Engineer: The surface our binder covers is an acidic, partly hydrophobic helical face with neighboring loops and strands, on a phage ABA sandwich domain-containing protein from Bacillales. The binder is a nanobody, and numbering runs sequentially along each chain.

The target sequence is: MNKTDSIARRILGWKLNRWDRWYDYEKGVFIHDSEFQPEQNLDHAMIIVEKLEEIGFSYTTNGVSEVSFNDVRAKGETLQQAIINAAYSIIEKISITESGRIWRQIC

The starting design is: DVQLQASGGGSVQAGGSLRLSCVASQNLDDFFSIGWYRQVPGSQRERVALIWIRANFRAGSVEGRFTISRDNAKNSIYLQMNNLKPEDSAVYYCRARSIQSYWGQGTQVTVSS

Computed backbone of the complex, before any changes:
């Protein structure tokens, strides 16, 4: 599972069915894989940013190649890739601190 | 230089309706998304509704009584608020997001019992 799939599952809360269609249980809609390509489409990458802000992260940028979500920083060759890398780093921190979903409440 | 003009606030009795408007100084297609936020004194701004401009995602509101819509010809985004309650009283802001964020001036909504 690549970084984008991990972000869709762990941050956006989507589930992937056997026909390669993501399902958003909060909104009750299907998202085709081609409709979420954040590596190539900044509009799609901003969906990740909006979700992270909704759950309490503060998004900032440093130039065109570095982004931060609170104290989690990442770089990328594009702004889209920096967003993906930072979001994936959040997932990794949650996994490291055991029950991921309570990491923010512990700190 | 992006400017957003929010309007349509006012006083209304509980059960009433208001429609807020946000007019952008440029074409809405220049943005990724536009949203409505509200804030009561002493609290952080909270998002009430969001509409995606270019991505093929459904517009959404966190309140079933509220509906967000757009009119590209008028560079405008609307928030229709129905069945208003006193707890909806707040300053309402629109925000347009591109590489950076732009905020409109707030418009006060006051709902009396």
């Amino acid at each position: 599972m690549n970084k984008t799939d991990s972000i869709a599952r762990r941050i956006l809360g989507w589930k992937l069915n056997r026909w390669d269609r993501w399902y958003d249980y909060e909104k009750g809609v299907f998202i085709h894989d081609s409709e979420f390509q954040p590596e190539q489409n900044l509009d799609h990458a901003m969906i990740i940013v909006e979700k992270l802000e909704e759950i309490g992260f503060s998004y900032t940028t440093n130039g065109v190649s570095e982004v931060s979500f609170n104290d989690v920083r990442a770089k990328g060759e594009t702004l889209q890739q920096a967003i993906i890398n930072a979001a994936y780093s959040i997932i990794e921190k949650i996994s490291i601190t055991e029950s991921g979903r309570i990491w923010r409440q512990i700190c | 230089d992006v400017q957003l003009q929010a309007s349509g606030g006012g006083s209304v009795q509980a059960g009433g309706s208001l429609r807020l408007s946000c007019v952008a100084s440029q074409n809405l297609d220049d943005f990724f998304s536009i949203g409505w936020y509200r804030q009561v004194p002493g609290s952080q701004r909270e998002r009430v509704a969001l509409i995606w401009i270019r991505a093929n995602f459904r517009a959404g509101s966190v309140e079933g009584r509220f509906t967000i819509s757009r009119d590209n010809a008028k560079n405008s985004i609307y928030l229709q608020m129905n069945n208003l309650k006193p707890e909806d009283s707040a300053v309402y802001y629109c925000r347009a997001r591109s590489i950076q964020s732009y905020w409109g001036q707030g418009t006060q909504v006051t709902v009396s019992s």

Analyst: All structures and outcomes here are computed, with no experiment behind them. Each step is compared with the working design, the best so far, and its changes carry forward only if it does better.

Engineer: What would you expect from R58Y in the binder's CDR2?

Analyst: Much weaker binding, likely. Arg58 rests against the target's Val29, whereas the tyrosine variant has no reliable placement. The loop as it stands may not accommodate a rigid ring there, though that lone contact hardly explains so large a drop.

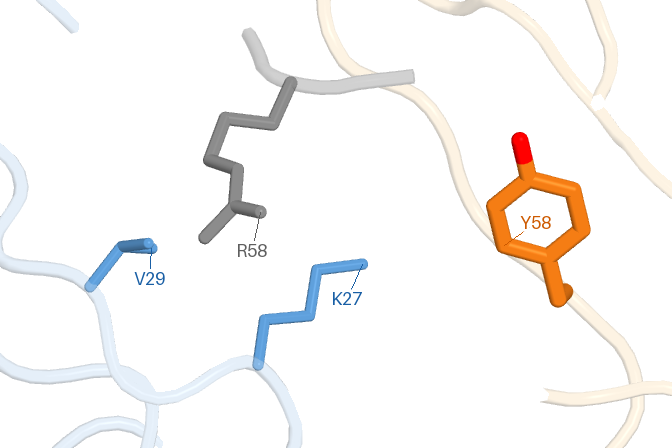
R58Y is overlaid on the earlier pose near target Lys27 and Val29, with the old side chain gray, the new one orange and target residues blue. These views use one predicted model apiece and draw its polar contacts as dashes; only those that persist from model to model count as bonds in the text.

Engineer: Compare R54K, also in CDR2, with the working design. Which is predicted to bind more tightly?

Analyst: The working design, by far. Its Arg54 lies against the target's Asp43 and forms a salt bridge with it. Lysine keeps the charge but yields no dependable pose, suggesting that arginine's reach and flat, hydrogen-bonding tip matter too.

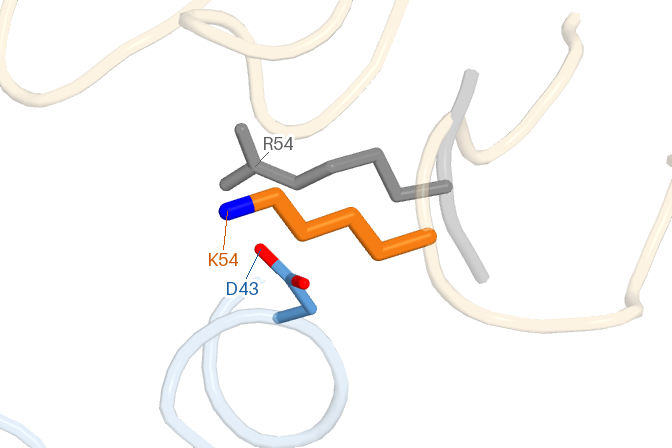
R54K is shown beside target Asp43.

Engineer: Is the nanobody a worse binder after F32N in CDR1?

Analyst: Yes, it is predicted to be far worse. Phe32 covers the target's Leu42, Asp43 and Met46. A small, polar asparagine probably cannot replace that hydrophobic cover, and the binder's position becomes uncertain.

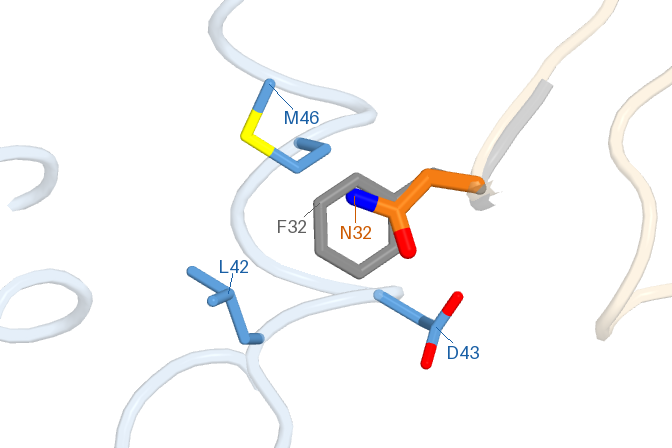
F32N is overlaid on the earlier pose by target Leu42, Asp43 and Met46.

Engineer: Is binding gained or reduced with W52F in CDR2 plus R97Q in CDR3?

Analyst: Sharply reduced, in the prediction. Trp52 sits against the target's Met46, Ile47 and Glu50, while Arg97 leans on Met46 and Glu50 and forms salt bridges with Glu50 and Glu53. No clear arrangement replaces these. Neutral glutamine cannot form such bridges, but the smaller ring could also contribute.

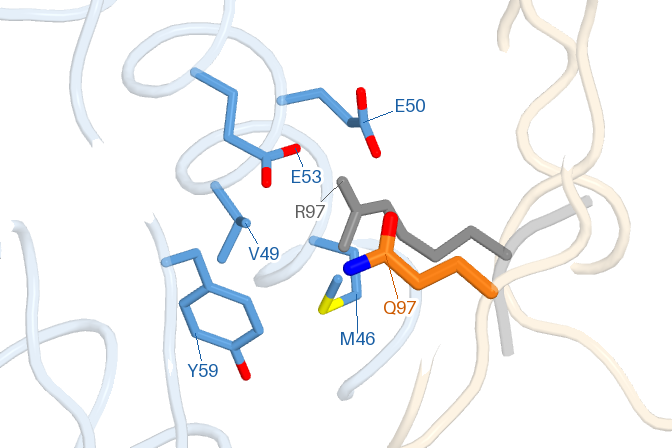
R97Q is shown near target Met46, Glu50 and Glu53.

Engineer: How would you classify L50Y with W52F, both in CDR2: enhancing, neutral or detrimental?

Analyst: Detrimental to predicted affinity, though less severely than the earlier steps. Leu50 and Trp52 both press against the target's Glu50, and the variant is not placed with confidence. Tyrosine might crowd that spot, or phenylalanine might fill its place poorly. This step cannot separate the two.

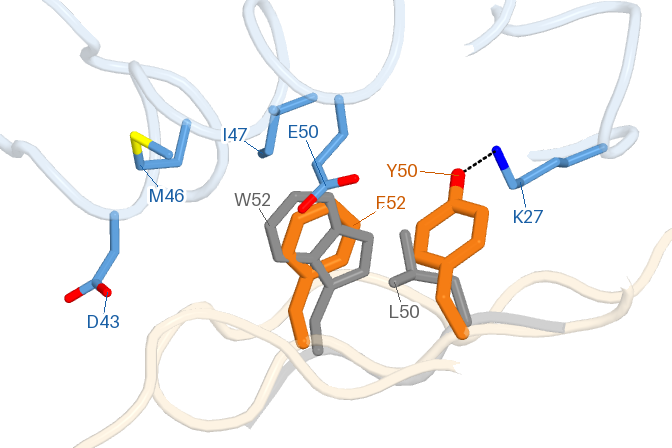
L50Y and W52F are shown near target Met46, Ile47 and Glu50.

Engineer: What would you expect from F32E together with F57W in CDR2?

Analyst: Probably much weaker binding, with no settled pose. Glutamate removes the ring at 32 and puts negative charge near the target's Asp43, which fits the earlier failure of a polar residue there. Phe57 nestles against the target's Trp14, Ile31 and Ile47, where tryptophan may be too bulky.

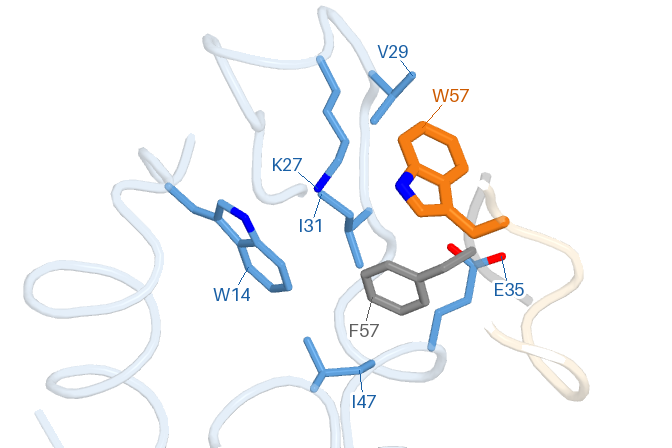
F57W is overlaid on the earlier pose near target Trp14, Ile31 and Ile47.

Engineer: Which should bind more tightly, R97H or the working design?

Analyst: The working design, by a wide predicted margin. Histidine is shorter and mostly uncharged at neutral pH, so it is unlikely to bridge the target's Glu50 and Glu53 as Arg97 does. The variant finds no trustworthy fit, and this time position 97 alone is responsible.

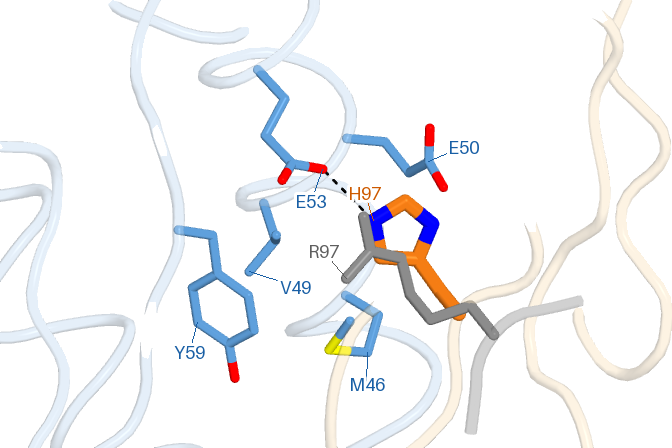
R97H is shown near target Met46, Glu50 and Glu53.

Engineer: Does F57L with R97Y make a worse binder?

Analyst: Yes, much worse as modelled, and the docking is unresolved. Leucine stays hydrophobic but offers less surface to the target's Trp14 and Ile31. Tyrosine could cover Met46 but brings no charge for the glutamates. Given the histidine result, I suspect the loss of Arg97, though both changes may count.

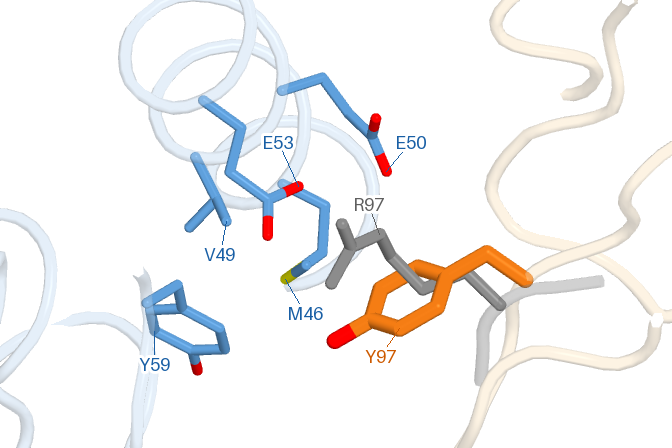
R97Y is shown near target Met46, Glu50 and Glu53.

Engineer: Is binding gained or reduced with W52Y?

Analyst: Gained, according to the prediction, so this becomes the working design. Tyr52 keeps tryptophan's contacts with the target's Ile47 and Glu50 but gives up Met46. The contacts don't explain the gain. A smaller ring with a polar tip may suit this partly charged site, and since phenylalanine was only tried alongside other changes, the hydroxyl's role stays open.

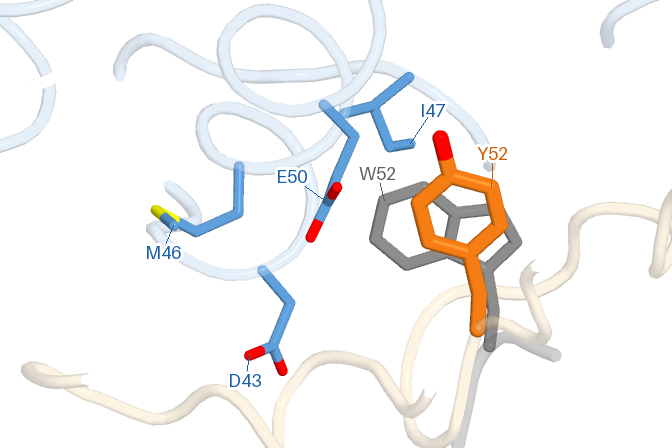
W52Y is shown among target Asp43, Met46, Ile47 and Glu50.

Engineer: How would you classify D30N in CDR1 combined with R58Y?

Analyst: Strongly detrimental in the prediction, leaving no reliable pose. Asp30 has no lasting contact with the target, and Arg58 now only grazes its Lys27 and Val29. Removing a negative charge seems harmless against an acidic surface, so the tyrosine, already unfavorable alone, is the likelier cause.

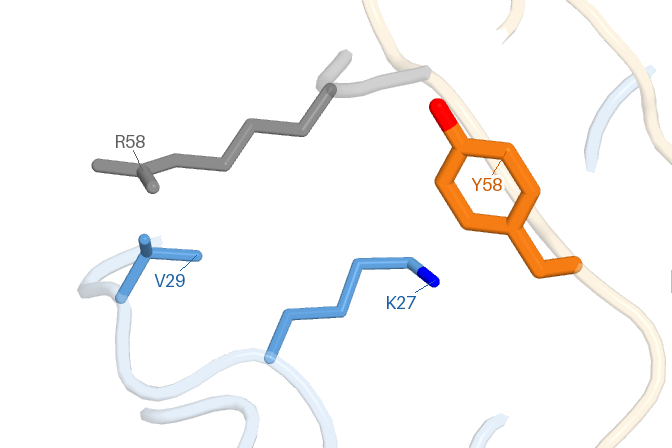
R58Y is overlaid on the earlier pose beside target Lys27 and Val29.

Engineer: What would you expect from R97P?

Analyst: Far weaker binding, most likely, with the complex poorly defined. Proline cannot make salt bridges to the target's Glu50 and Glu53, and it may distort CDR3. Every replacement tried here gives up the long, positive side chain, which looks like the common problem.

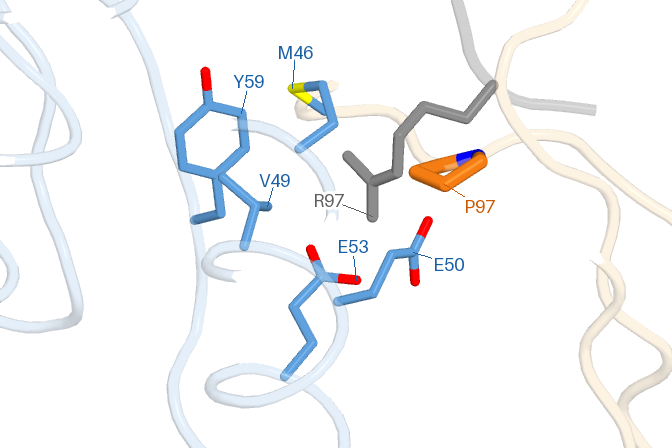
R97P is overlaid on the earlier pose near target Glu50 and Glu53.

Engineer: Compare A55I plus R58Y, both in CDR2, with the working design. Which is predicted to hold more tightly?

Analyst: The working design, by a long way. Ala55 just brushes the target's Asp43, His44 and Ile47, and branched isoleucine may not fit there. The variant has no convincing pose, but with Tyr58 also present I cannot blame the isoleucine.

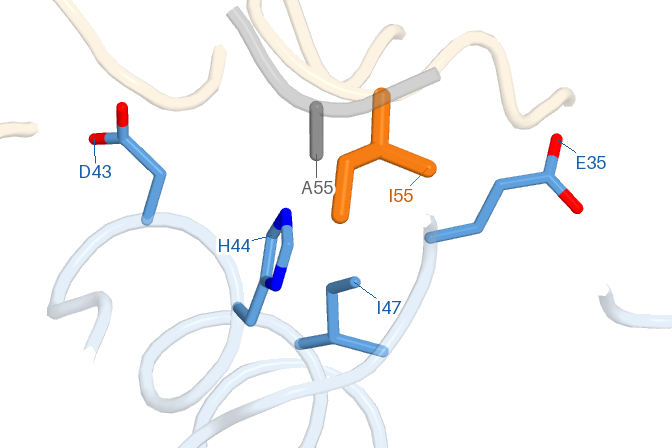
A55I is overlaid on the earlier pose near target Asp43, His44 and Ile47.

Engineer: Is it a worse binder with R58Y and, in CDR3, I99Y?

Analyst: Yes, far worse by prediction. Ile99 scarcely reaches the target's Leu42. A larger ring could reach further, but the variant's placement is too uncertain to tell. Because Arg58 is replaced too, we learn little about position 99.

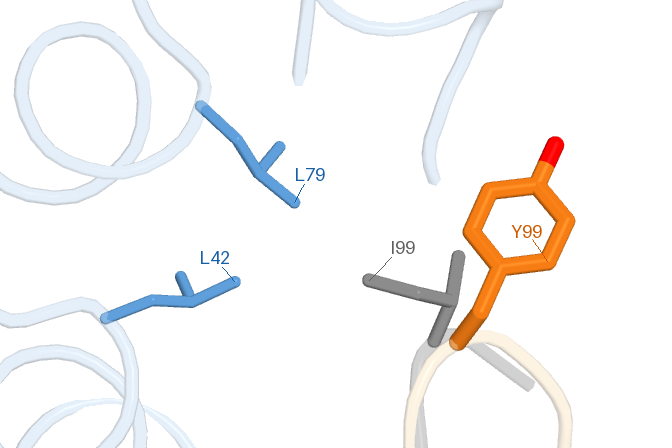
I99Y is overlaid on the earlier pose near target Leu42 and Leu79.

Engineer: Is binding gained or reduced with S33T in CDR1 plus R58Y?

Analyst: Predicted binding is greatly reduced, and no firm pose emerges. Ser33 hydrogen-bonds to the target's Glu50, and threonine retains the hydroxyl needed for that. Suspicion again falls on how Tyr58 fits the present CDR2.

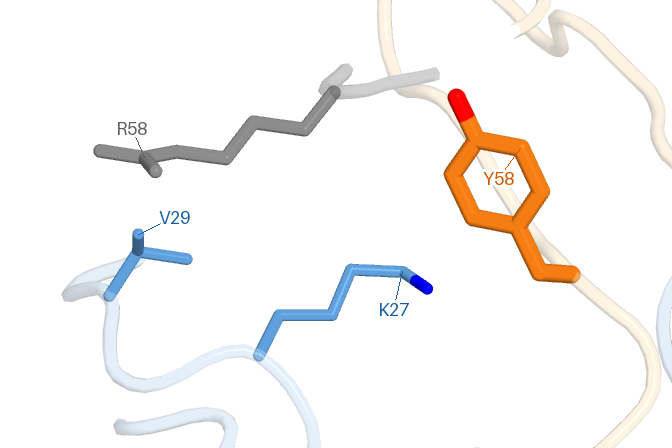
R58Y is overlaid on the earlier pose by target Lys27 and Val29.

Engineer: How would you classify F57P with I99Y?

Analyst: Enhancing, as computed, and both changes join the working design. Tyr99 lies against the target's Leu42 and Leu79, extending the hydrophobic contact. Phe57 had been touching the target's Trp14, Ile31, Glu35, Phe36 and Ile47, while Pro57 makes no steady contact.

Its neighbors take up new ones: Ala55 meets the target's Asp43, Arg58 forms a salt bridge with Glu35, and Ala59 meets Ile47. Proline probably reshapes CDR2, although neither change can claim the gain alone.

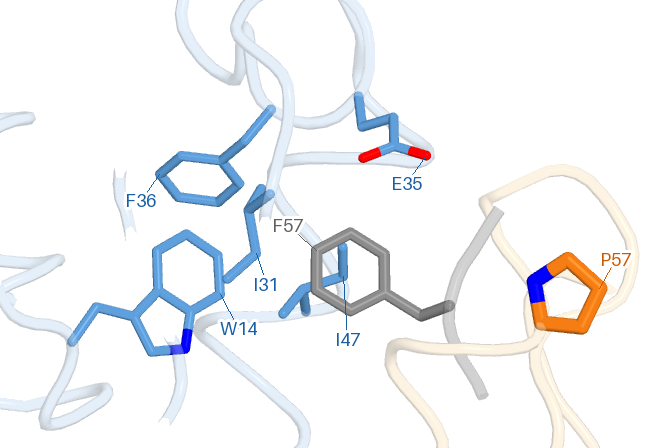
F57P is shown near target Trp14, Ile31, Glu35, Phe36 and Ile47.

Engineer: What would you expect from S33T and R58Y on this working design?

Analyst: Stronger binding, probably, and both carry forward. Thr33 keeps the hydrogen bond to the target's Glu50 and adds packing against it. Tyr58 trades the Glu35 salt bridge for contact with the target's Trp14, Asp24, Lys27 and Ile31. The loop adjusts too: Pro57 now meets Ile47, Asn56's hydrogen bond to Glu35 becomes a backbone one, and Ala55 and Ala59 lose their contacts.

This same pair fares badly before Pro57 and Tyr99 are in place. My inference is that removing Phe57 frees the patch at Trp14 and Ile31 for Tyr58. That fits every earlier R58Y variant, since all retain Phe57.

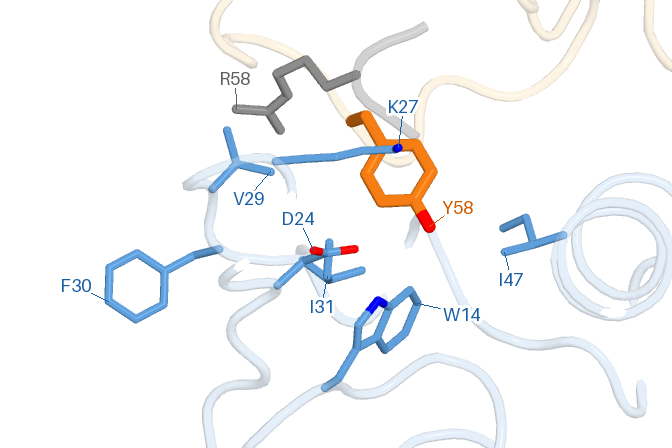
R58Y is shown among target Trp14, Asp24, Lys27 and Ile31.

Engineer: Which should bind more tightly, L50F with P57D or the working design?

Analyst: The working design is strongly favored in the prediction, and the variant has no assured pose. Phenylalanine may crowd Leu50's place against the target's Glu50, as tyrosine may have. Aspartate removes proline's backbone restraint and puts a charge beside the target's hydrophobic Ile47. Either could account for the drop.

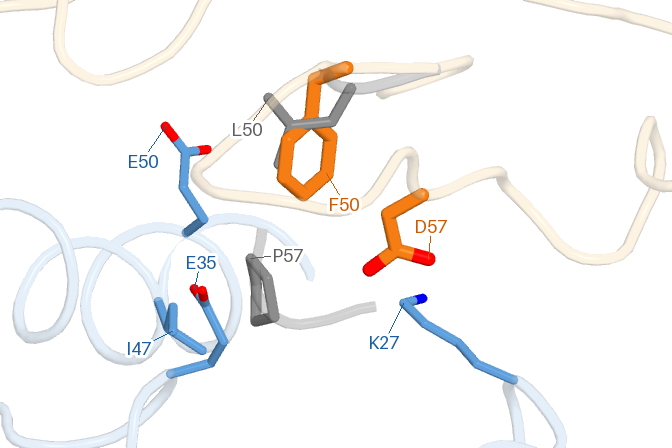
L50F and P57D are overlaid on the earlier pose near target Ile47 and Glu50.

Engineer: Which design is best overall?

Analyst: The one carrying S33T, W52Y, F57P, R58Y and I99Y. It is predicted to bind far better than the start, with a confidently modelled interface.

Its sequence is: DVQLQASGGGSVQAGGSLRLSCVASQNLDDFFTIGWYRQVPGSQRERVALIYIRANPYAGSVEGRFTISRDNAKNSIYLQMNNLKPEDSAVYYCRARSYQSYWGQGTQVTVSS

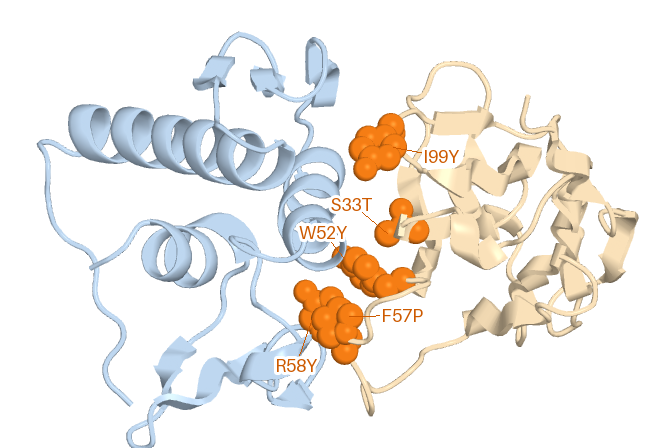
The whole final complex is shown with the target pale blue, the binder pale orange and side chains that differ from the start as orange spheres.

Engineer: So what does this target want from a binder?

Analyst: The predictions favor arginines facing its acidic residues. The binder's Arg54 pairs with the target's Asp43, and Arg97 with Glu50 and Glu53. Framework Arg47, at Glu50 and Glu54, and Arg95, at Glu53, complete the pattern, though neither is tested by a change. Around the target's Glu50, they favor a small hydroxyl side chain at binder position 33, leucine at 50 and tyrosine at 52.

The hydrophobic patches suit aromatic rings: the binder's Phe32 on Leu42 and Met46, Tyr99 on Leu42 and Leu79, and Tyr58 on Trp14 and Ile31, with proline at 57 apparently making room.

The predictions argue against polar residues at binder position 32, lysine at 54, losing arginine at 97, and tyrosine at 58 while Phe57 remains. Rings at 50 and aspartate at 57 also look unfavorable, though they appear only in paired changes.